Engineer: A tyrosine stands out on one of the target's helices, with a run of strands beside it. What protein is this, and what are we starting from?

Analyst: It is a DUF2513 domain-containing protein from Bacillota, possibly just one domain of it. Every structure here is predicted, and every verdict on binding is calculated from those structures, not measured.

Target: MGQLHIKGRILQLINENKALWDYEVADKILVEYNLTSDYWKKTVRVTLTDLYSSGLIESLEEKLDDGKHFEQDKILFKFAMTGFGLSRMRDTALL

Starting minibinder: MSKLERLVRLFRRALRIVRRARRRLERRGEAESVEDFLALVTRVFFIGDDDDDDDDSAEAVYRRAQKKYLQ

Co-folded model of the target and the binder:
Amino acid sequence: MGQLHIKGRILQLINENKALWDYEVADKILVEYNLTSDYWKKTVRVTLTDLYSSGLIESLEEKLDDGKHFEQDKILFKFAMTGFGLSRMRDTALL
Amino acid sequence: MSKLERLVRLFRRALRIVRRARRRLERRGEAESVEDFLALVTRVFFIGDDDDDDDDSAEAVYRRAQKKYLQ
């Protein structure tokens, strides 16, 4: 792939869409990168956890999964960029 | 406190502990420990897995973060 690394692309997707649910990020990444396995869905979610722990994204909304997206009673997050995250994107030419 | 509120609070607390420790661990070349813990947190809070262990509850993950990163 001559494409951007998934972590950087996730930041772009969240920024471009103002905010996205974690399952929306996963869906968009899998389609864009032509990925189909459960491994990649997990990889996207681990990456989101990393970005959140680093302060690059924040959660605007939370709900429990009713089984429709991943698994019942797991947390679903709606993510948006933080000011720090936007600054980091500028510094690394992701904008 | 609702189930959602409790889980979100535990998730944020666990990750805050890791965030504070991350710089120290990365300087010591122990970044793999952080990635492994992020995968565990993701599994417990975002992904259900059929090979579950009752010890992987949200409270257990938070206590594991405390033990591993705040000593």
């Amino acid at each position: 792939m001559g494409q951007l690394h998934i972590k950087g692309r996730i930041l772009q997707l969240i920024n471009e869409n103002k905010a996205l649910w974690d399952y929306e990020v996963a869906d968009k990444i899998l389609v864009e990168y032509n990925l189909t396995s459960d491994y990649w869905k997990k990889t996207v979610r681990v990456t989101l956890t990393d970005l959140y722990s680093s302060g690059l994204i924040e959660s605007l909304e939370e709900k429990l999964d009713d089984g429709k997206h991943f698994e019942q009673d797991k947390i679903l997050f709606k993510f948006a960029m933080t000011g720090f995250g936007l600054s980091r994107m500028r510094d690394t030419a992701l904008l | 406190m609702s189930k959602l509120e409790r889980l979100v609070r535990l998730f944020r607390r666990a990750l805050r502990i890791v965030r504070r420790a991350r710089r120290r661990l990365e300087r010591r070349g122990e970044a793999e420990s952080v990635e492994d813990f992020l995968a565990l947190v993701t599994r417990v809070f975002f992904i259900g897995d059929d090979d579950d262990d009752d010890d992987d509850s949200a409270e257990a993950v938070y206590r594991r973060a405390q033990k591993k990163y705040l000593q």

That tyrosine is target Y52. The binder's first helix lies against it and the strands, while the second helix and following loop reach target K42, R45, T49 and K74.

Engineer: What does R19M do, in the binder's first helix?

Analyst: It is computed to be neutral. Methionine rests against target S53 just as arginine does, suggesting that the charge adds little here. Binder L38 loses touch with target T49, and the starting sequence remains the working design.

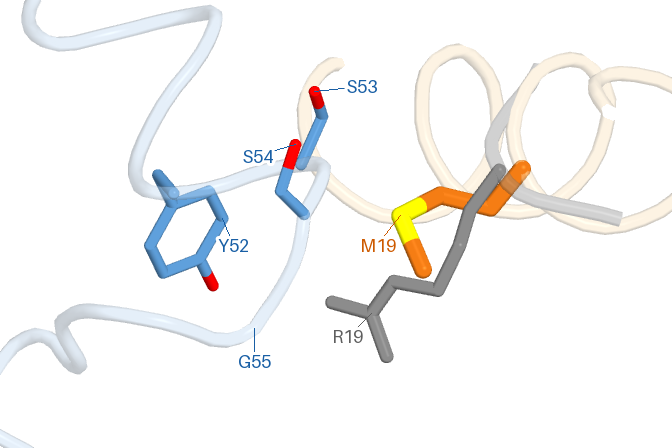
R19M near target Y52, S53 and S54, with the old side chain gray, the new one orange and target residues blue. The close-ups each come from a single predicted structure, whose polar contacts are dashed; some don't hold up in repeat predictions, and the text doesn't count them.

Engineer: And K3I/L4A/V8F, near the start of that helix?

Analyst: That variant is computed to be strongly unfavorable, and it cannot be placed reliably on the target. Binder K3 normally pairs with target D73, L4 covers target E62, K63 and L64, and V8 meets target E62 and I75. Lost charge, lost surface or added bulk could each be responsible.

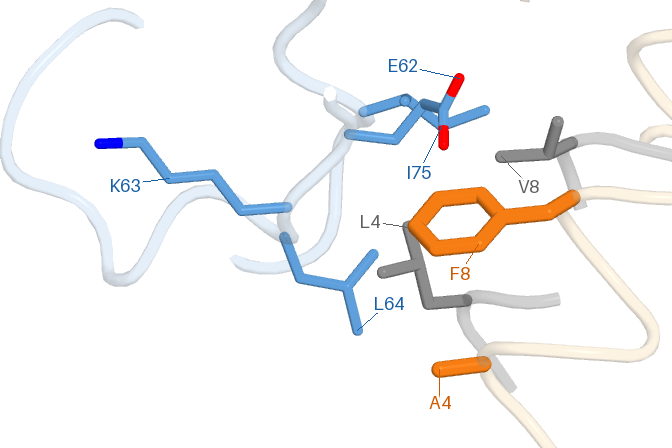
V8F and L4A laid onto the earlier pose, near target E62, K63, L64 and I75.

Engineer: What about R22Y, at the helix's other end?

Analyst: The computed effect is unfavorable, again without a trustworthy pose. Binder R22 makes a salt bridge to target D50 and a hydrogen bond to target S53. Tyrosine cannot supply the positive charge, which probably matters beside that aspartate.

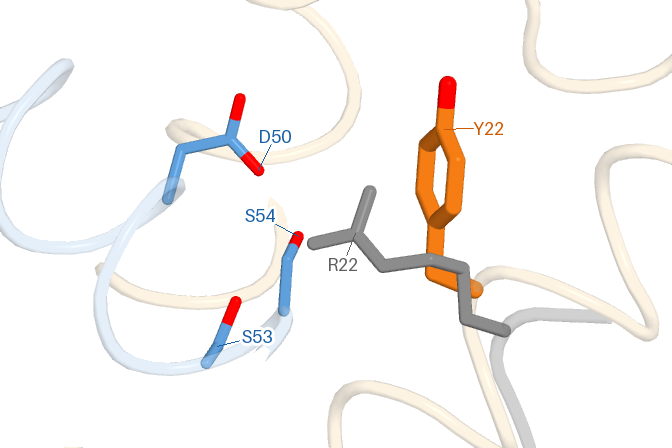
R22Y laid onto the earlier pose, near target D50, S53 and S54.

Engineer: How does G48E fare in the binder's loop?

Analyst: It is computed to be unfavorable, and its placement is uncertain. The glycine makes a backbone hydrogen bond to target E71. Glutamate may restrict the backbone or repel that acidic neighbor.

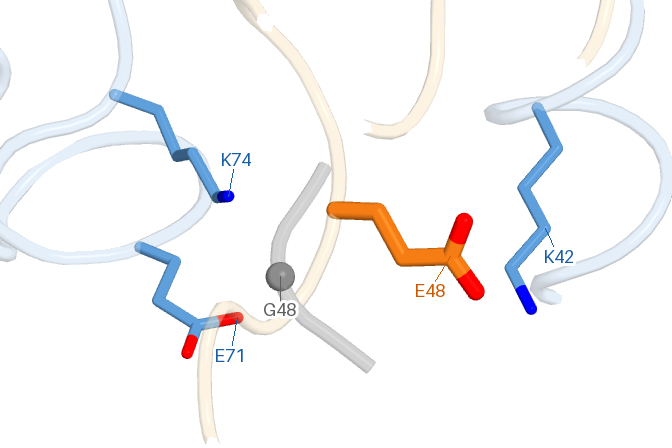
G48E near target K42, E71 and K74.

Engineer: And F46Y, at the end of the second helix?

Analyst: This mutation is computed to be strongly favorable and enters the working design. The ring still lies against target R45 and F77, and now also reaches and hydrogen bonds to target D22. The added hydroxyl plausibly outweighs what slips elsewhere, including binder V44's backbone bond to target K74.

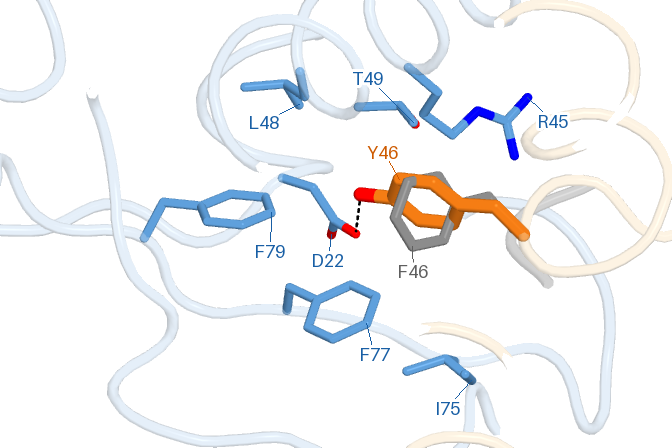
F46Y among target D22, R45, T49, I75 and F77.

Engineer: What happens with V8Y/V18Y/Y46V?

Analyst: The combination is computed to be very unfavorable. The binder shifts, and none of the new residues keeps steady contact. Previously binder V8 met target E62 and I75, V18 met target S53, and Y46 met target D22, R45 and F77. Binder R12 and R22 also lose polar links. Crowding on the first helix or removal of the position 46 ring could explain it.

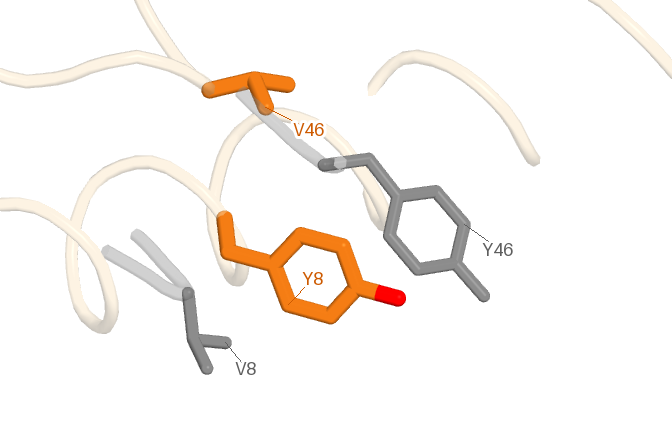
Y46V and V8Y, with the old binder laid onto the new pose and no target residue close enough to draw.

Engineer: And V44P, late in the second helix?

Analyst: Here the computed result is strongly unfavorable. Where valine has no steady contact, proline makes a backbone bond to target K74, and binder F45 engages target I75. But binder T42 leaves target R45 and V46, and binder L15 leaves target S53. That trade does not clearly explain so large a drop.

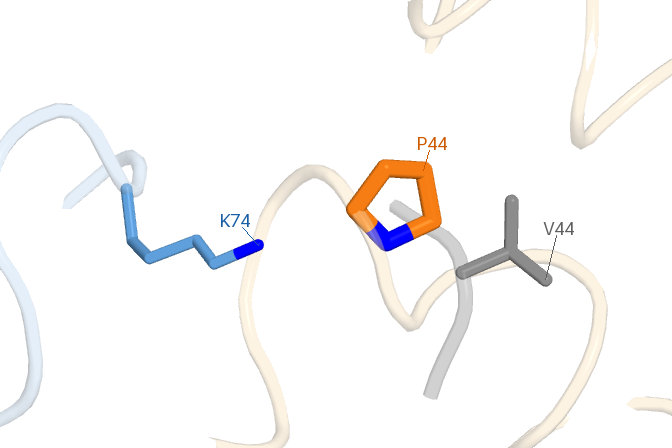
V44P beside target K74.

Engineer: What comes of K3F/Y46V/I47E?

Analyst: It is computed to be very unfavorable, with no dependable pose. The mutations remove binder K3's salt bridge to target D73, the Y46 ring beside target D22, R45 and F77, and the isoleucine against target K42 and R45. The blame cannot be divided among them.

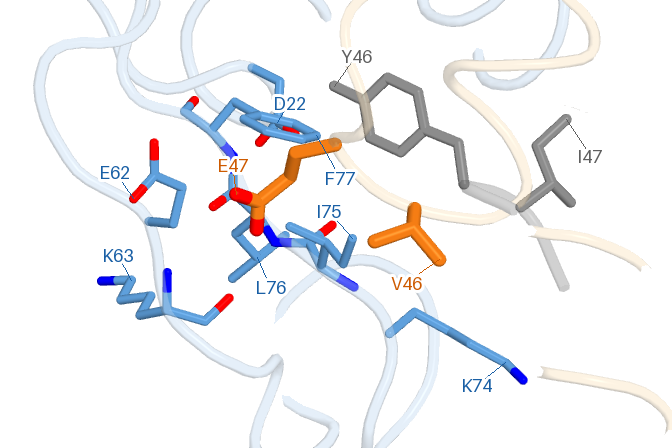
Y46V and I47E laid onto the earlier pose, with target D22, K74, I75 and F77 among the residues drawn.

Engineer: And L38I, in the middle of the second helix?

Analyst: That is computed to be favorable, so the working design takes it. Both side chains sit against target T49 and D50. Isoleucine branches closer to the backbone and may fit better, though the unchanged contacts do not establish why.

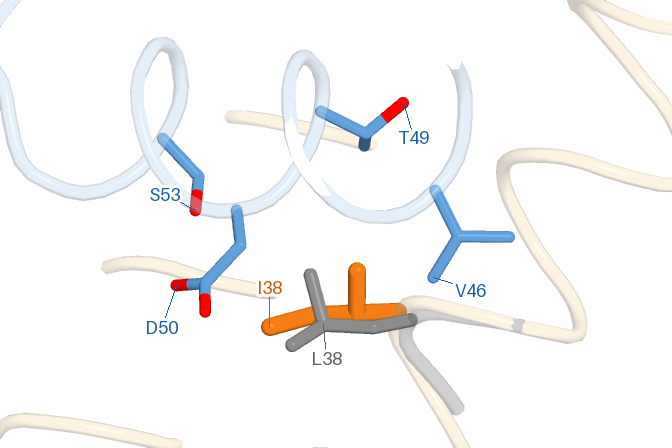
L38I near target V46, T49, D50 and S53.

Engineer: How about V18A/I38W/Y46F/I47N?

Analyst: Together they are computed to be strongly unfavorable. Binder A18 no longer reaches target S53, and W38 trades target D50 for S53. Binder F46 keeps target R45 but loses D22 and F77, while N47 leaves target K42 and R45 and only grazes K74. Reverting Y46 probably contributes, given the earlier single mutation.

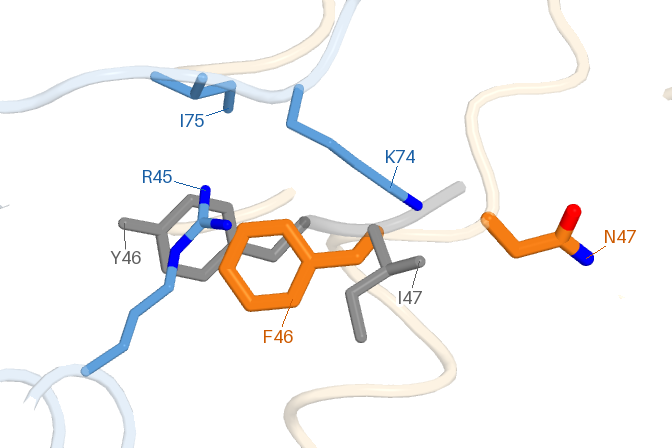
Y46F and I47N near target R45, K74 and I75, with the old binder laid onto the new pose.

Engineer: What does I47E do alone?

Analyst: It too is computed to be very unfavorable. Like isoleucine, glutamate lies against target K42 and R45, but it forms no salt bridge, and binder G48 loses a backbone bond to target K74. In this setting, the charge may be partly buried without compensation.

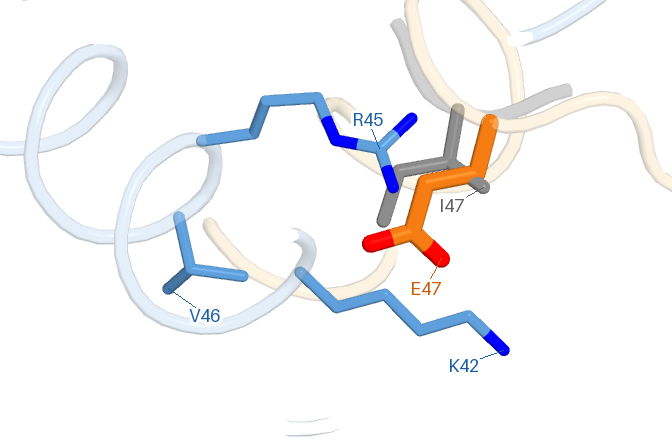
I47E near target K42, R45 and V46.

Engineer: And L40E, in the second helix?

Analyst: The change is computed to be strongly unfavorable. Neither residue steadily touches the target, so the interface offers no explanation. The leucine may support the binder's own fold.

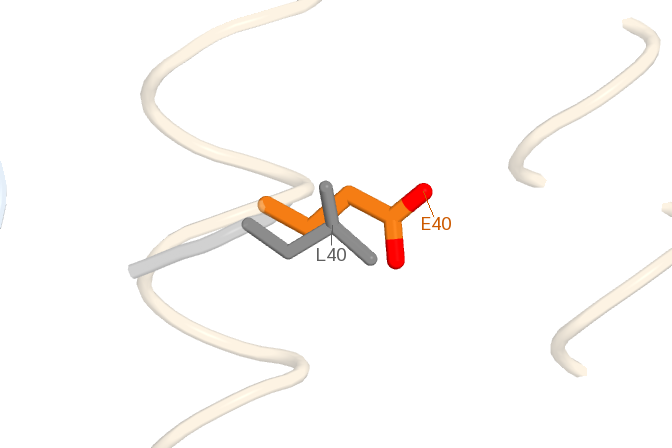
L40E, with no target residue close enough to draw.

Engineer: What about V34L/V44P/D49G?

Analyst: This set is computed to be favorable and joins the working design. Previously, none of these positions had steady contact. Now binder L34 brushes target D50, while P44 and G49 make backbone bonds to target K74 and E71, respectively. Binder T42 again leaves target R45 and V46. Since V44P alone was unfavorable, context seems to matter: glycine might let the loop accommodate proline, though nothing isolates that effect.

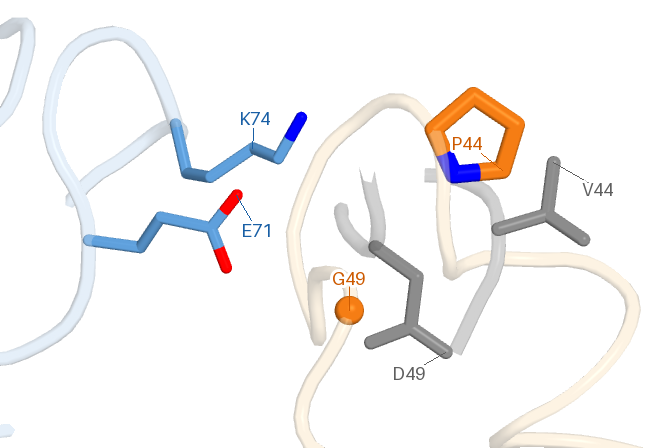
D49G and V44P beside target E71 and K74.

Engineer: And I47E on this background?

Analyst: It is computed to be unfavorable. Glutamate now makes a salt bridge to target K42 and a backbone bond to target K74, but gives up isoleucine's contacts with target R45 and V46. Binder V8 and F11 leave target I75 as binder L4 and F45 reach it, and binder E35 approaches the like charge of target D50. The new ion pair apparently does not cover those costs.

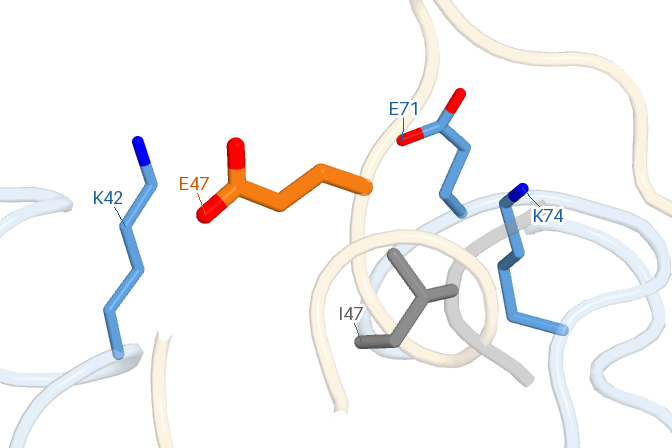
I47E near target K42, E71 and K74, with the old binder laid onto the new pose.

Engineer: How does V61A, in the third helix, turn out?

Analyst: Its computed effect is unfavorable. Neither side chain holds a target contact, yet binder F11 loses target T49 and binder Y46 loses target I75. An indirect shift in the helix bundle is possible.

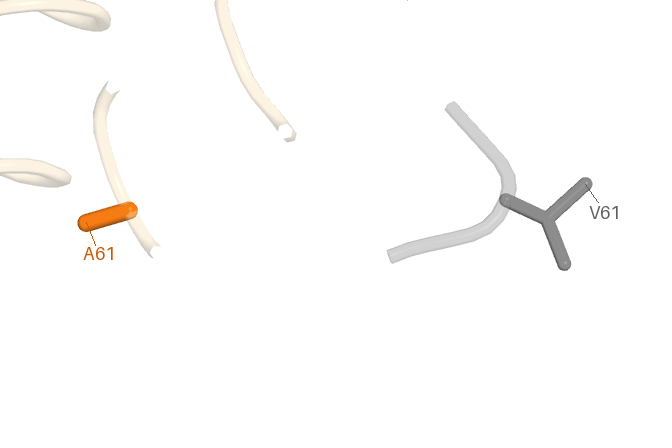
V61A, with the old binder laid onto the new pose and no target residue close enough to draw.

Engineer: And V18I/I47E/S57A/V61A?

Analyst: The variant is computed to be favorable and becomes the working design. Binder I18 touches target S53 as valine did, and positions 57 and 61 stay off the interface. Binder E47 again swaps target R45 and V46 for links to K42 and K74, while binder K3 loses its salt bridge to target D73. I47E and V61A were each unfavorable alone, and the contacts do not explain the reversal. Isoleucine's extra bulk or alanine's preference for helices might help, but the credit belongs to the combination.

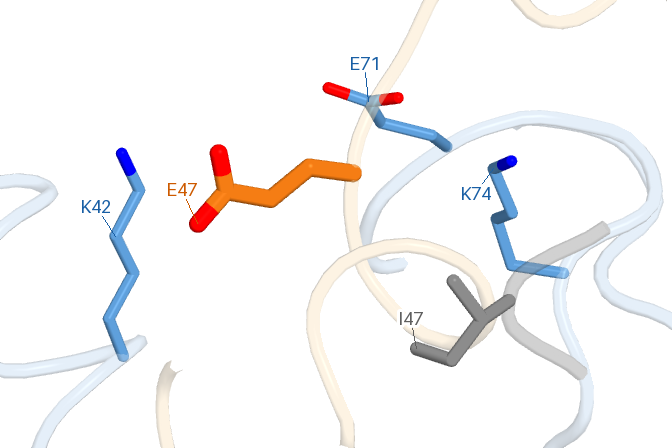
I47E within the combined variant, near target K42, E71 and K74, with the old binder laid onto the new pose.

Engineer: Which design is best overall?

Analyst: That last one, carrying V18I/V34L/L38I/V44P/F46Y/I47E/D49G/S57A/V61A. Its interface is confidently modelled, and its predicted binding is far more favorable than at the start.

Final design: MSKLERLVRLFRRALRIIRRARRRLERRGEAESLEDFIALVTRPFYEGGDDDDDDDAAEAAYRRAQKKYLQ

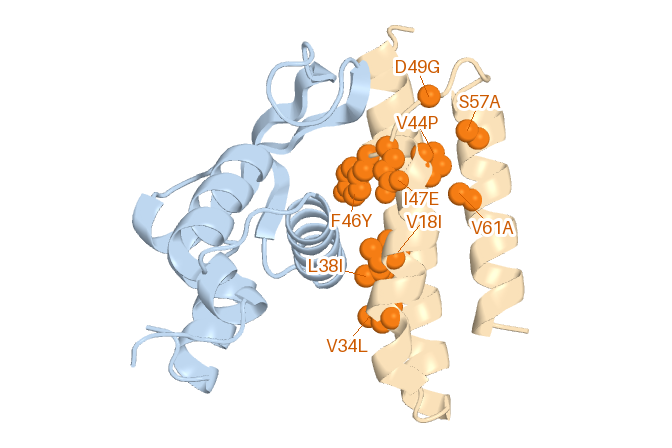
The final complex, with the target pale blue, the binder pale orange and side chains that differ from the start as orange spheres.

Engineer: So what does this target want from a binder?

Analyst: The predictions favor a nonpolar first-helix face, with binder L4, L7 and V8 against the target's strands and F11 and L15 around target Y52. They favor arginine at binder 22 for target D50, and isoleucine at 38 against target T49 and D50. The clearest single gain is tyrosine at binder 46, whose ring stays against target R45 while its hydrogen bonding moves from target D22 to T49 in the final model. Around the binder's loop, they favor backbone bonds to target E71 and K74, with glycine kept at 48.

They argue against tyrosine at binder 22 and glutamate at 40 or 48. Variants with aromatic rings at binder 8 or valine at 46 also fare poorly, though those changes are never isolated. Binder P44, E47 and A61 are favored only in combination, so avoid transferring them singly, even where a new hydrogen bond or salt bridge looks attractive.